# Side-chain changes in a nanobody against a HEAT repeat protein

The target, a HEAT repeat domain-containing protein from Desulfobacterales: MSFRRLKIEVLSLLRQADLAPALQTIAAMPARQVINPLFGLLYHTDLRVRWHTITAMGTVVAGLADHDLEAARVIVRRLMWNLNDESGGIGWGSPEAMGEILARHTRLAEEYAPILISYIDPQGNFLEHATLQQGALWAVGRLARSRPQRVQAGAPLLLPFIGSSDNALRGLAVWAAIPFEDTPLTEAIRPLRSDPSIITLFSERRLVQTTIAELASAAVDTPNSLVTGAPSGKR

The starting binder, a nanobody (VHH): QVQLQESGGGLVQPGGSLRLSCAASGSDISTSDVGWYRQAPGKQREPVAISFDEENLNYAEPVKGRFTISRDNAQNKVYLQMNSLKPEDTAVYYCWLFDLSIFKQSWGQGTQVTVSS

Here is the predicted structure of the unmutated complex.
Amino acid sequence: MSFRRLKIEVLSLLRQADLAPALQTIAAMPARQVINPLFGLLYHTDLRVRWHTITAMGTVVAGLADHDLEAARVIVRRLMWNLNDESGGIGWGSPEAMGEILARHTRLAEEYAPILISYIDPQGNFLEHATLQQGALWAVGRLARSRPQRVQAGAPLLLPFIGSSDNALRGLAVWAAIPFEDTPLTEAIRPLRSDPSIITLFSERRLVQTTIAELASAAVDTPNSLVTGAPSGKR
Amino acid sequence: QVQLQESGGGLVQPGGSLRLSCAASGSDISTSDVGWYRQAPGKQREPVAISFDEENLNYAEPVKGRFTISRDNAQNKVYLQMNSLKPEDTAVYYCWLFDLSIFKQSWGQGTQVTVSS
């Protein structure tokens, strides 16, 4: 199947509201063929397509890593290459895809979680563009829920974002912080329990709107509910 | 102490060709990802081409079919062959290296490419 025909088919699948059957179909495709259309869809203007692509990327790459780890490593490094793009656009969706891949595969998480954390570290590979910052925060939060030991050292790096005037960055940082056990984070989040700002968040395979107040209450009132240490796949 | 030195830039007519070279020291490119980025005046830096190894290459969409990245591991050099050059290819071209043994990236100082009649 040509690249263009495959991209059209993959896009049609990722537009569907019910992601589960689309993922089954995409996961049955040859990974090396489907990965290039998925890269082209990571920065799609339709948010459903973008997030469904992020999820599909995680599924396909983690599956590939089970029998060809080096090929999966190359794909993670392609995402990293896109993140050095200061022109805009092509890096969007890449931090989220990286986070989803690492959440689904133990060895890739071991090798690349430090790089993912470095994207929110001012002394590391800090991402300057706000859209990329949002993606990196989501990726850290996604990974913290599946592999908390891999990101716990990054807890202090969330503090500047919790204080951000940008509602999306502030809310994503609060959401990412929920599984962390860190007193400075908890104290910074506590005043936000009265913050009525609304953000859009991809959680449990769907886009939801929530308030920062609700996220802050979850972070302060149940700080240990998501820190289990055991990988469980999807949660 | 990784250092990257680009060369081969210059002025060329539309439709012409240039070959950029990047000499690396302080890192072994045979165990590194290497590539090229560019920055046009008034624009942000953007990726051009990357070599993950001799067989795994990736190109930005505007340059596919026109540019070819290659490496010489023995001389520790990276090349970018640029064919069918267009005025929109005018930019400073930066060599980039990611050392896989220490997971650190390094940038060159850049070489100017100008495509104009």
């Amino acid at each position: 199947m040509s690249f263009r025909r495959l991209k059209i088919e993959v896009l049609s699948l990722l537009r569907q509201a019910d992601l589960a059957p689309a993922l089954q179909t995409i996961a049955a495709m040859p990974a090396r063929q489907v990965i290039n259309p998925l890269f082209g869809l990571l920065y799609h203007t339709d948010l459903r397509v973008r997030w469904h692509t992020i999820t599909a990327m995680g599924t396909v790459v983690a599956g590939l890593a089970d029998h060809d780890l080096e090929a999966a490593r190359v794909i993670v490094r392609r995402l990293m290459w896109n993140l050095n793009d200061e022109s805009g656009g092509i890096g969007w969706g890449s931090p989220e895809a990286m986070g989803e891949i690492l959440a689904r595969h133990t060895r890739l998480a071991e090798e690349y979680a430090p790089i993912l954390i470095s994207y929110i570290d001012p002394q590391g590979n800090f991402l300057e563009h706000a859209t990329l910052q949002q993606g990196a925060l989501w990726a850290v939060g996604r990974l913290a829920r599946s592999r908390p030991q891999r990101v716990q050292a990054g807890a202090p790096l969330l503090l500047p974002f919790i204080g951000s005037s940008d509602n999306a960055l502030r809310g994503l940082a609060v959401w990412a912080a929920i599984p962390f056990e860190d007193t400075p984070l908890t104290e910074a989040i506590r005043p936000l329990r009265s913050d009525p700002s609304i953000i859009t968040l991809f959680s449990e395979r769907r886009l939801v709107q929530t308030t920062i107040a609700e996220l802050a209450s979850a972070a302060v009132d149940t700080p240990n509910s998501l820190v289990t240490g055991a990988p469980s796949g999807k949660r | 102490q990784v250092q990257l030195q680009e060369s081969g830039g210059g002025l060329v007519q539309p439709g012409g060709s240039l070959r950029l070279s990047c000499a690396a020291s302080g890192s072994d490119i045979s165990t590194s990802d290497v590539g090229w980025y560019r920055q046009a005046p008034g624009k942000q830096r953007e990726p051009v081409a990357i070599s993950f190894d001799e067989e795994n290459l990736n190109y930005a969409e505007p340059v596919k079919g026109r540019f070819t990245i290659s490496r010489d591991n023995a001389q520790n050099k990276v090349y970018l062959q640029m064919n069918s050059l267009k005025p929109e290819d005018t930019a400073v071209y930066y060599c980039w290296l990611f050392d896989l043994s220490i997971f650190k990236q390094s940038w060159g100082q850049g070489t100017q490419v100008t495509v104009s009649s």

The site centres on the target's helical residues V74, R77, R78, M80, W81 and N84, with the following loop and I115 alongside. Numbering is sequential along each chain and follows no antibody scheme. All structures and binding shifts here are computed, not measured. Each trial is compared with the parent sequence, the best design so far.

## Trial 1

How does binding shift, if at all, with F52Y+Y59F?

It is predicted to shift sharply downward, so the parent sequence stays. The binder's F52, in CDR2, rests against target V74, R77 and R78, while its Y59 makes no steady contact. The variant cannot be placed reliably, but the hydroxyl added at 52 may be costly to bury.

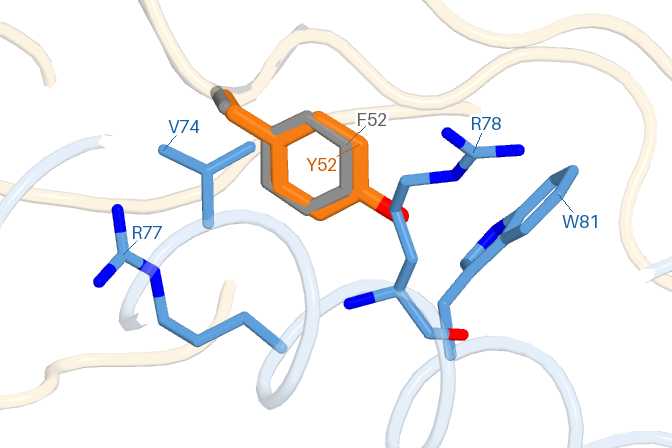
F52Y overlaid on the parent's pose near target V74, R77, R78 and W81, with the old side chain gray, the new one orange and the target blue. Only one of the repeated predictions is pictured each time, with dashes for its possible hydrogen bonds; the discussion ignores those that don't recur across predictions.

## Trial 2

What happens to binding with F52W+N58Y?

Predicted binding drops steeply, and neither change is kept. The binder's F52 and N58 both touch target R78, and N58 also meets W81. Enlarging both could crowd this patch, though the new contacts are uncertain.

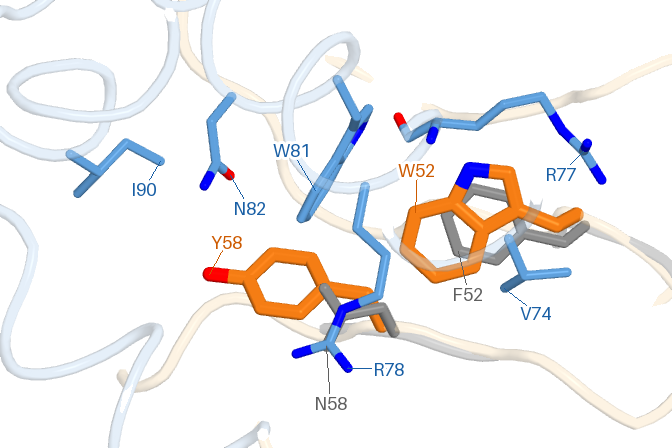
F52W+N58Y overlaid on the parent's pose near target V74, R77, R78 and W81.

## Trial 3

What is the expected outcome of D28S+F52I?

Diminished binding is expected, so the parent stands. The binder's D28, in CDR1, has no steady target partner, while isoleucine at 52 removes the ring lying against target V74, R77 and R78. Without a dependable pose, neither change can be singled out.

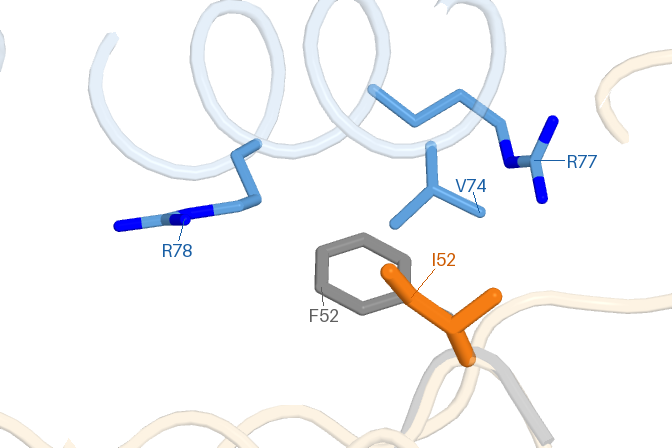
F52I overlaid on the parent's pose near target V74, R77 and R78.

## Trial 4

Does binding shift with F52V+F98I?

It shifts downward in the prediction, and the pair is dropped. Smaller, branched side chains replace two binder rings, F52 against target V74, R77 and R78, and F98 in CDR3 against target M80. Losing both may leave too little nonpolar contact, although the variant's placement is unresolved.

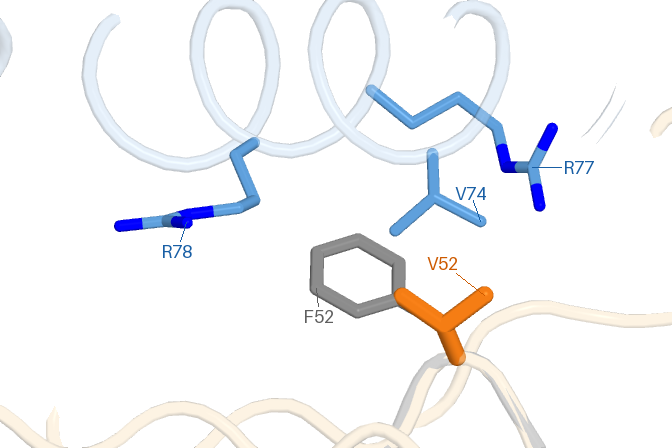
F52V overlaid on the parent's pose near target V74, R77 and R78.

## Trial 5

What happens to binding with N58Q+F98W?

Computed binding goes down, leaving the parent in place. Glutamine lengthens the binder's amide beside target R78 and W81, and tryptophan widens the ring against target M80. No reliable structure shows which is less well tolerated.

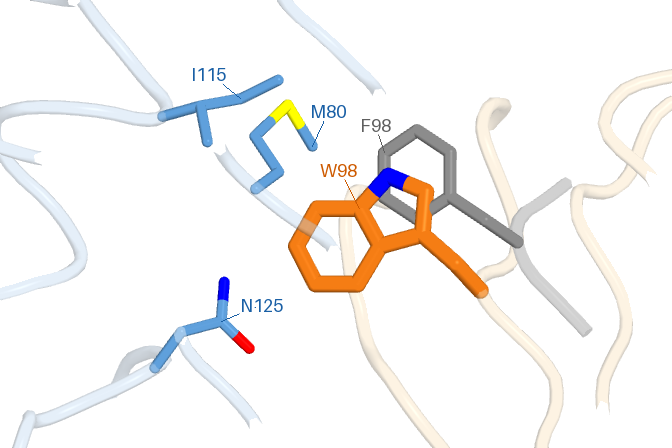
F98W with target M80, I115 and N125.

## Trial 6

What outcome is expected of D33W+L100T?

Greatly diminished binding is expected, and both changes are discarded. The binder's D33, in CDR1, forms a salt bridge with target R77, while its L100, in CDR3, leans on the same arginine. The new pose is uncertain, but removing the negative charge and shrinking the nonpolar partner plausibly leaves R77 poorly held.

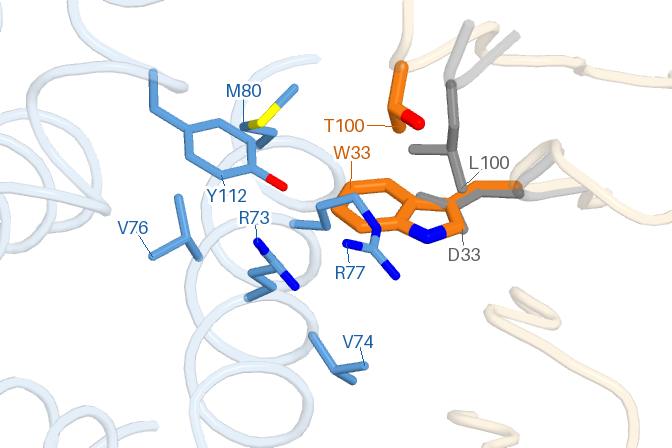
D33W+L100T overlaid on the parent's pose near target V74, R77, M80 and Y112.

## Trial 7

Which way, if any, does binding shift with D33E+I50F?

The predicted shift is far downward, so the parent remains. Glutamate keeps the charge facing target R77 but extends its reach, while phenylalanine adds bulk where the binder's I50 meets target W81. Either could disturb a close fit, and there is no trustworthy pose to separate them.

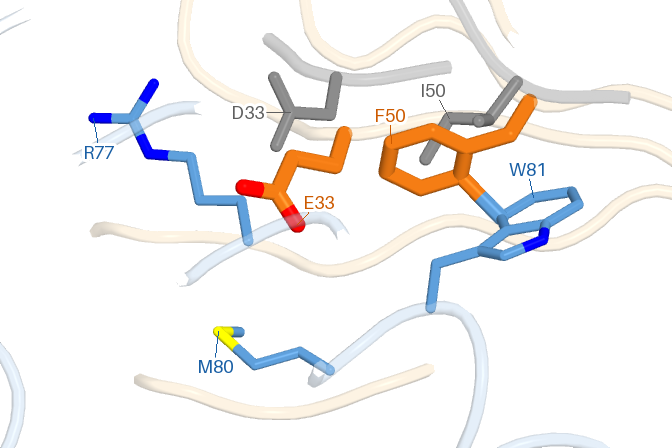
D33E+I50F with target R77, M80 and W81.

## Trial 8

What happens to binding with I50L+Y59M?

Modelled binding falls, and neither change carries forward. Of these binder residues, only I50 steadily touches the target, at W81. Leucine is the same size but branches differently, so shape may matter here. The variant's contacts are unknown, and an indirect effect from 59 remains possible.

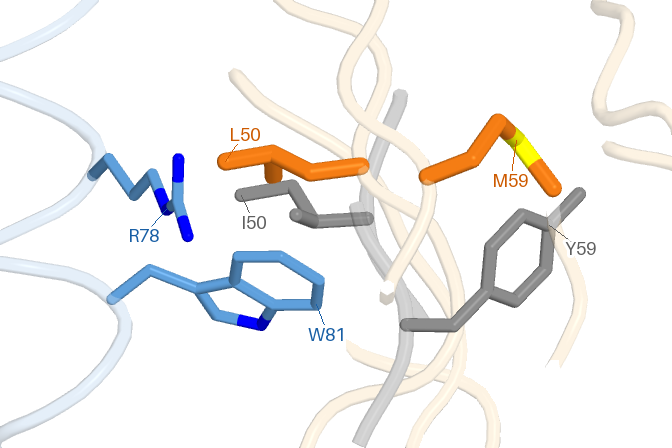
I50L+Y59M with target R78 and W81.

## Trial 9

What is the expected outcome of F52P+F98W?

Much weaker binding is expected, so the parent is retained. Tryptophan again replaces the binder's ring at target M80, while proline removes the ring against V74, R77 and R78. Proline also restricts the backbone and might distort CDR2, though no firm pose confirms this.

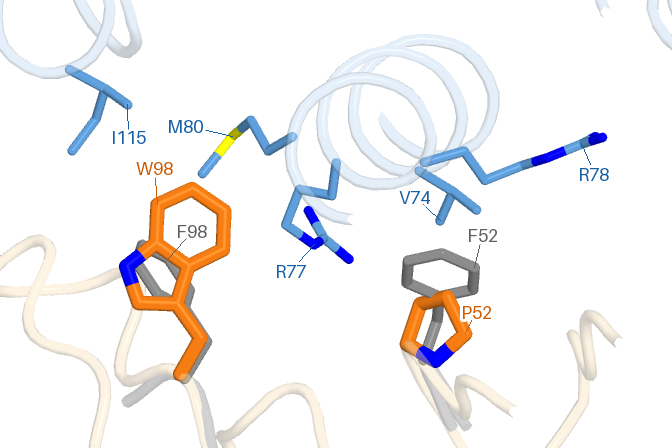
F52P+F98W overlaid on the parent's pose near target V74, R77, R78, M80 and I115.

## Trial 10

How does binding shift, if at all, with D33N+L100I?

It is predicted to shift steeply downward, and the pair is set aside. Both binder positions face target R77. Asparagine resembles aspartate in shape but cannot form its salt bridge, a plausible cause given that the pose is unsettled and L100I is not tested alone.

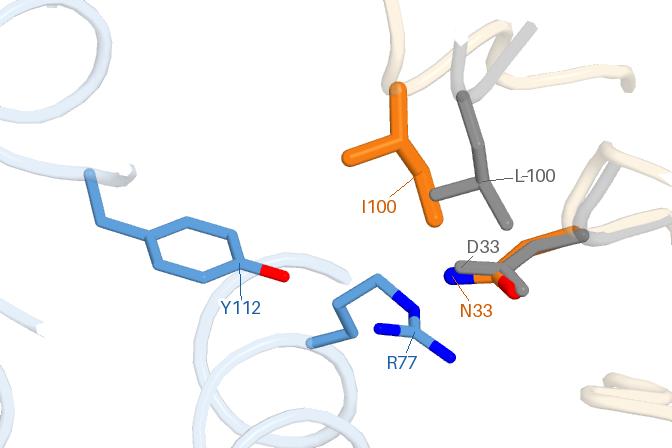
D33N+L100I overlaid on the parent's pose near target R77 and Y112.

## Trial 11

What happens to binding with F52I+L100I?

Predicted binding goes down, so the starting design is still the parent. Both binder positions touch target R77 beforehand, and both stay nonpolar. Their new shapes may fit it less well in combination, but the variant has no dependable placement.

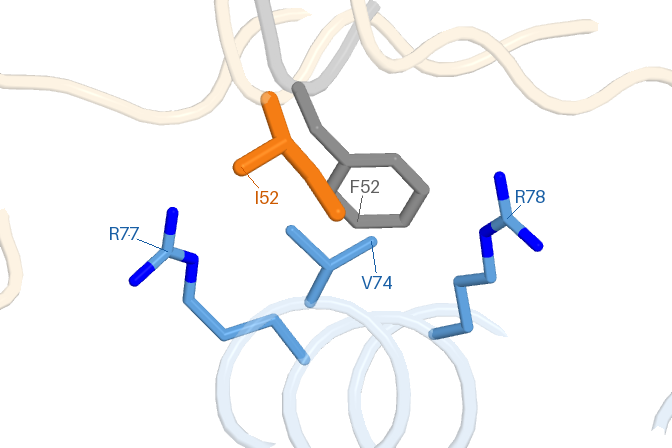
F52I with target V74, R77 and R78.

## Trial 12

What outcome is expected of L100V+F103L?

Improved binding is expected, and this variant becomes the parent sequence. The binder's V100 keeps the contact with target R77, while L103 reaches target Y112 as well as the I115 that F103 touched. Binder F98 also gains R77, although binder R45 loses a backbone hydrogen bond to target S87. Together, the smaller side chains may let CDR3 settle more closely.

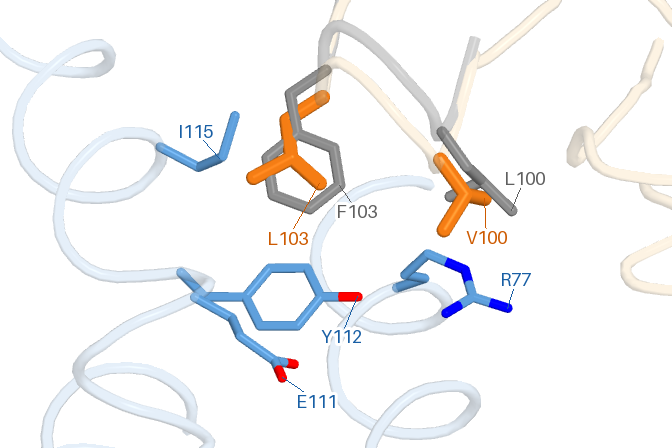
L100V+F103L with target R77, E111, Y112 and I115.

## Trial 13

Does binding shift with N58F+F98M?

It shifts strongly upward in the prediction, and both changes carry forward. The parent's N58 only grazes target R78 and W81, whereas F58 lies against R78. Binder M98 keeps target M80 but gives up R77. An aromatic face suits arginine's flat end, and flexible methionine can adapt to a nonpolar neighbour, so either change may contribute.

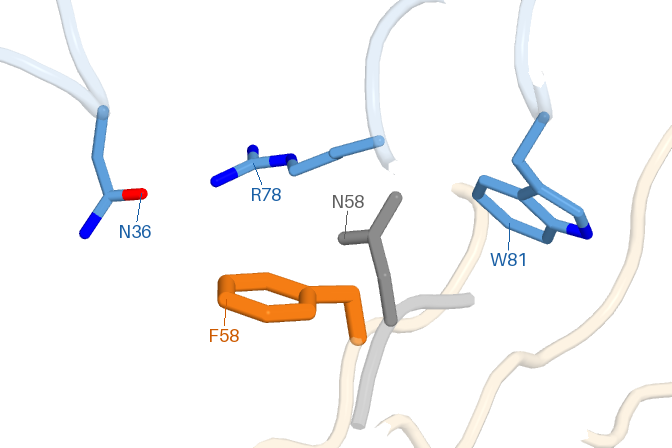
N58F with target N36, R78 and W81.

## Trial 14

What happens to binding with F58Y+L103P?

Computed binding falls sharply, and the parent stays. The pose moves, with binder Y58 meeting target W81 instead of R78 and P103 losing hold of target Y112 and I115. The binder's framework Y37 loses hydrogen bonds to target N84 and the W81 backbone. New contacts, including a salt bridge from binder E55 to target R32, apparently cannot compensate.

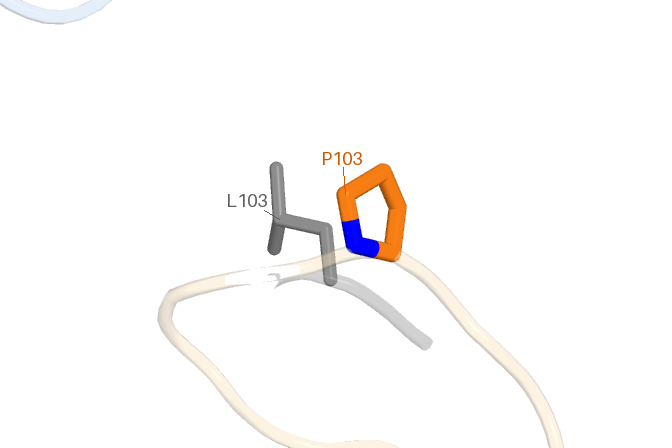
L103P with the parent overlaid on the new pose and no target residue near enough to draw.

## Trial 15

What is the expected outcome of M98F+V100W?

Roughly unchanged binding is expected, so the parent is kept. Binder W100 spreads beyond target R77 to M80, Y112 and I115, and F98 adds target I115 to M80. However, binder Y37 loses hydrogen bonds to target W81 and N84, and binder D33 fits less closely against R77. The gains and losses may cancel.

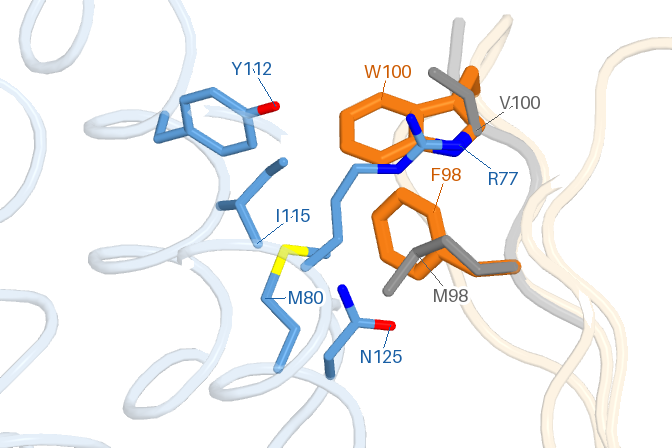
M98F+V100W near target R77, M80, Y112 and I115, with the parent overlaid on the new pose.

## Trial 16

Which way, if any, does binding shift with D33W+F52W?

The predicted shift is far downward, and neither change is kept. The binder loses the charge that pairs with target R77 and gains two bulky rings beside it. Lost attraction and crowding are both plausible, though the new contacts cannot be established.

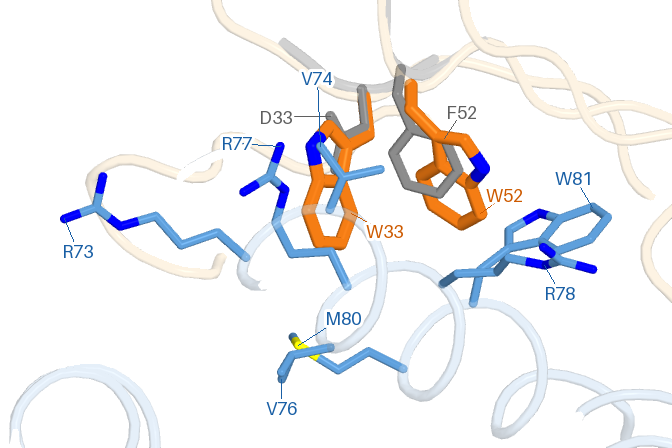
D33W+F52W overlaid on the parent's pose near target V74, R77, R78 and W81.

## Trial 17

What happens to binding with F52I+V100F?

Predicted binding rises greatly, and both changes are kept. Binder F100 covers target M80 and I115 as well as R77, while I52 retains V74 and R77 but releases R78. The backbones of binder R45 and A49 gain hydrogen bonds to target S87 and W81, respectively. These gains seem to outweigh a lost hydrogen bond from binder Y37 to W81, lost contact between binder L103 and target Y112, and binder D53 approaching the like-charged target E70. F52I also appears in two pairs predicted to be weaker, so it may depend on its neighbours or simply be offset by F100.

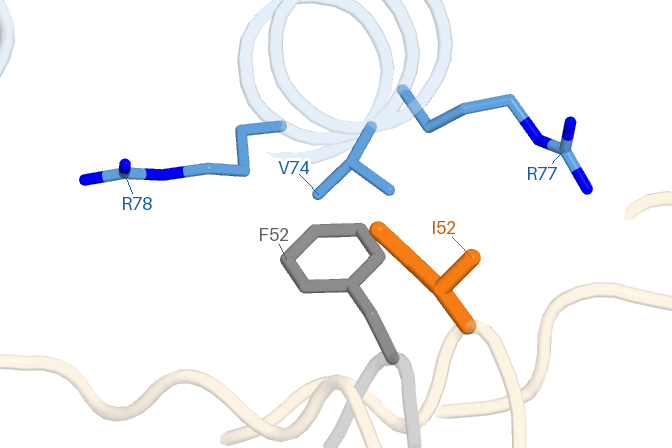
F52I with target V74, R77 and R78.

## What does this target want from a binder?

The best design overall carries F52I+N58F+F98M+L100F+F103L and is predicted to bind far better than the start.

Its sequence: QVQLQESGGGLVQPGGSLRLSCAASGSDISTSDVGWYRQAPGKQREPVAISIDEENLFYAEPVKGRFTISRDNAQNKVYLQMNSLKPEDTAVYYCWLMDFSILKQSWGQGTQVTVSS

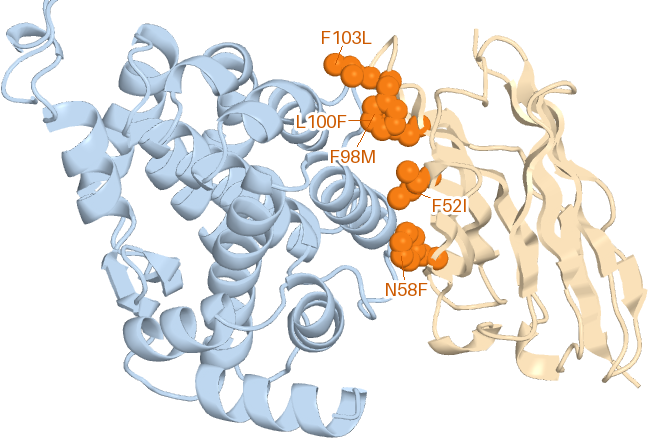
The final complex, with the target pale blue, the binder pale orange and side chains that differ from the start as orange spheres.

The predictions favor a salt bridge from binder D33 to target R77, surrounded by nonpolar contacts. In the best combination, the binder has phenylalanine at 58 against target V74 and R78, and another at 100 across R77, M80 and I115. Isoleucine at 52 meets target V74 and R77, methionine at 98 meets M80 and I115, and leucine at 103 meets P114 and I115. Because the changes come in pairs, none earns sole credit.

Unchanged binder residues carry much of the rest. Y37, P47, I50 and W96 surround target W81, while Y37 and Q105 hydrogen-bond to target N84 and R45 pairs with target E86.

The predictions disfavor every tested pair that replaces binder D33 or I50, even conservatively. The same holds for pairs with tyrosine, tryptophan, valine or proline at 52, tyrosine or glutamine at 58, tryptophan or isoleucine at 98, or proline at 103.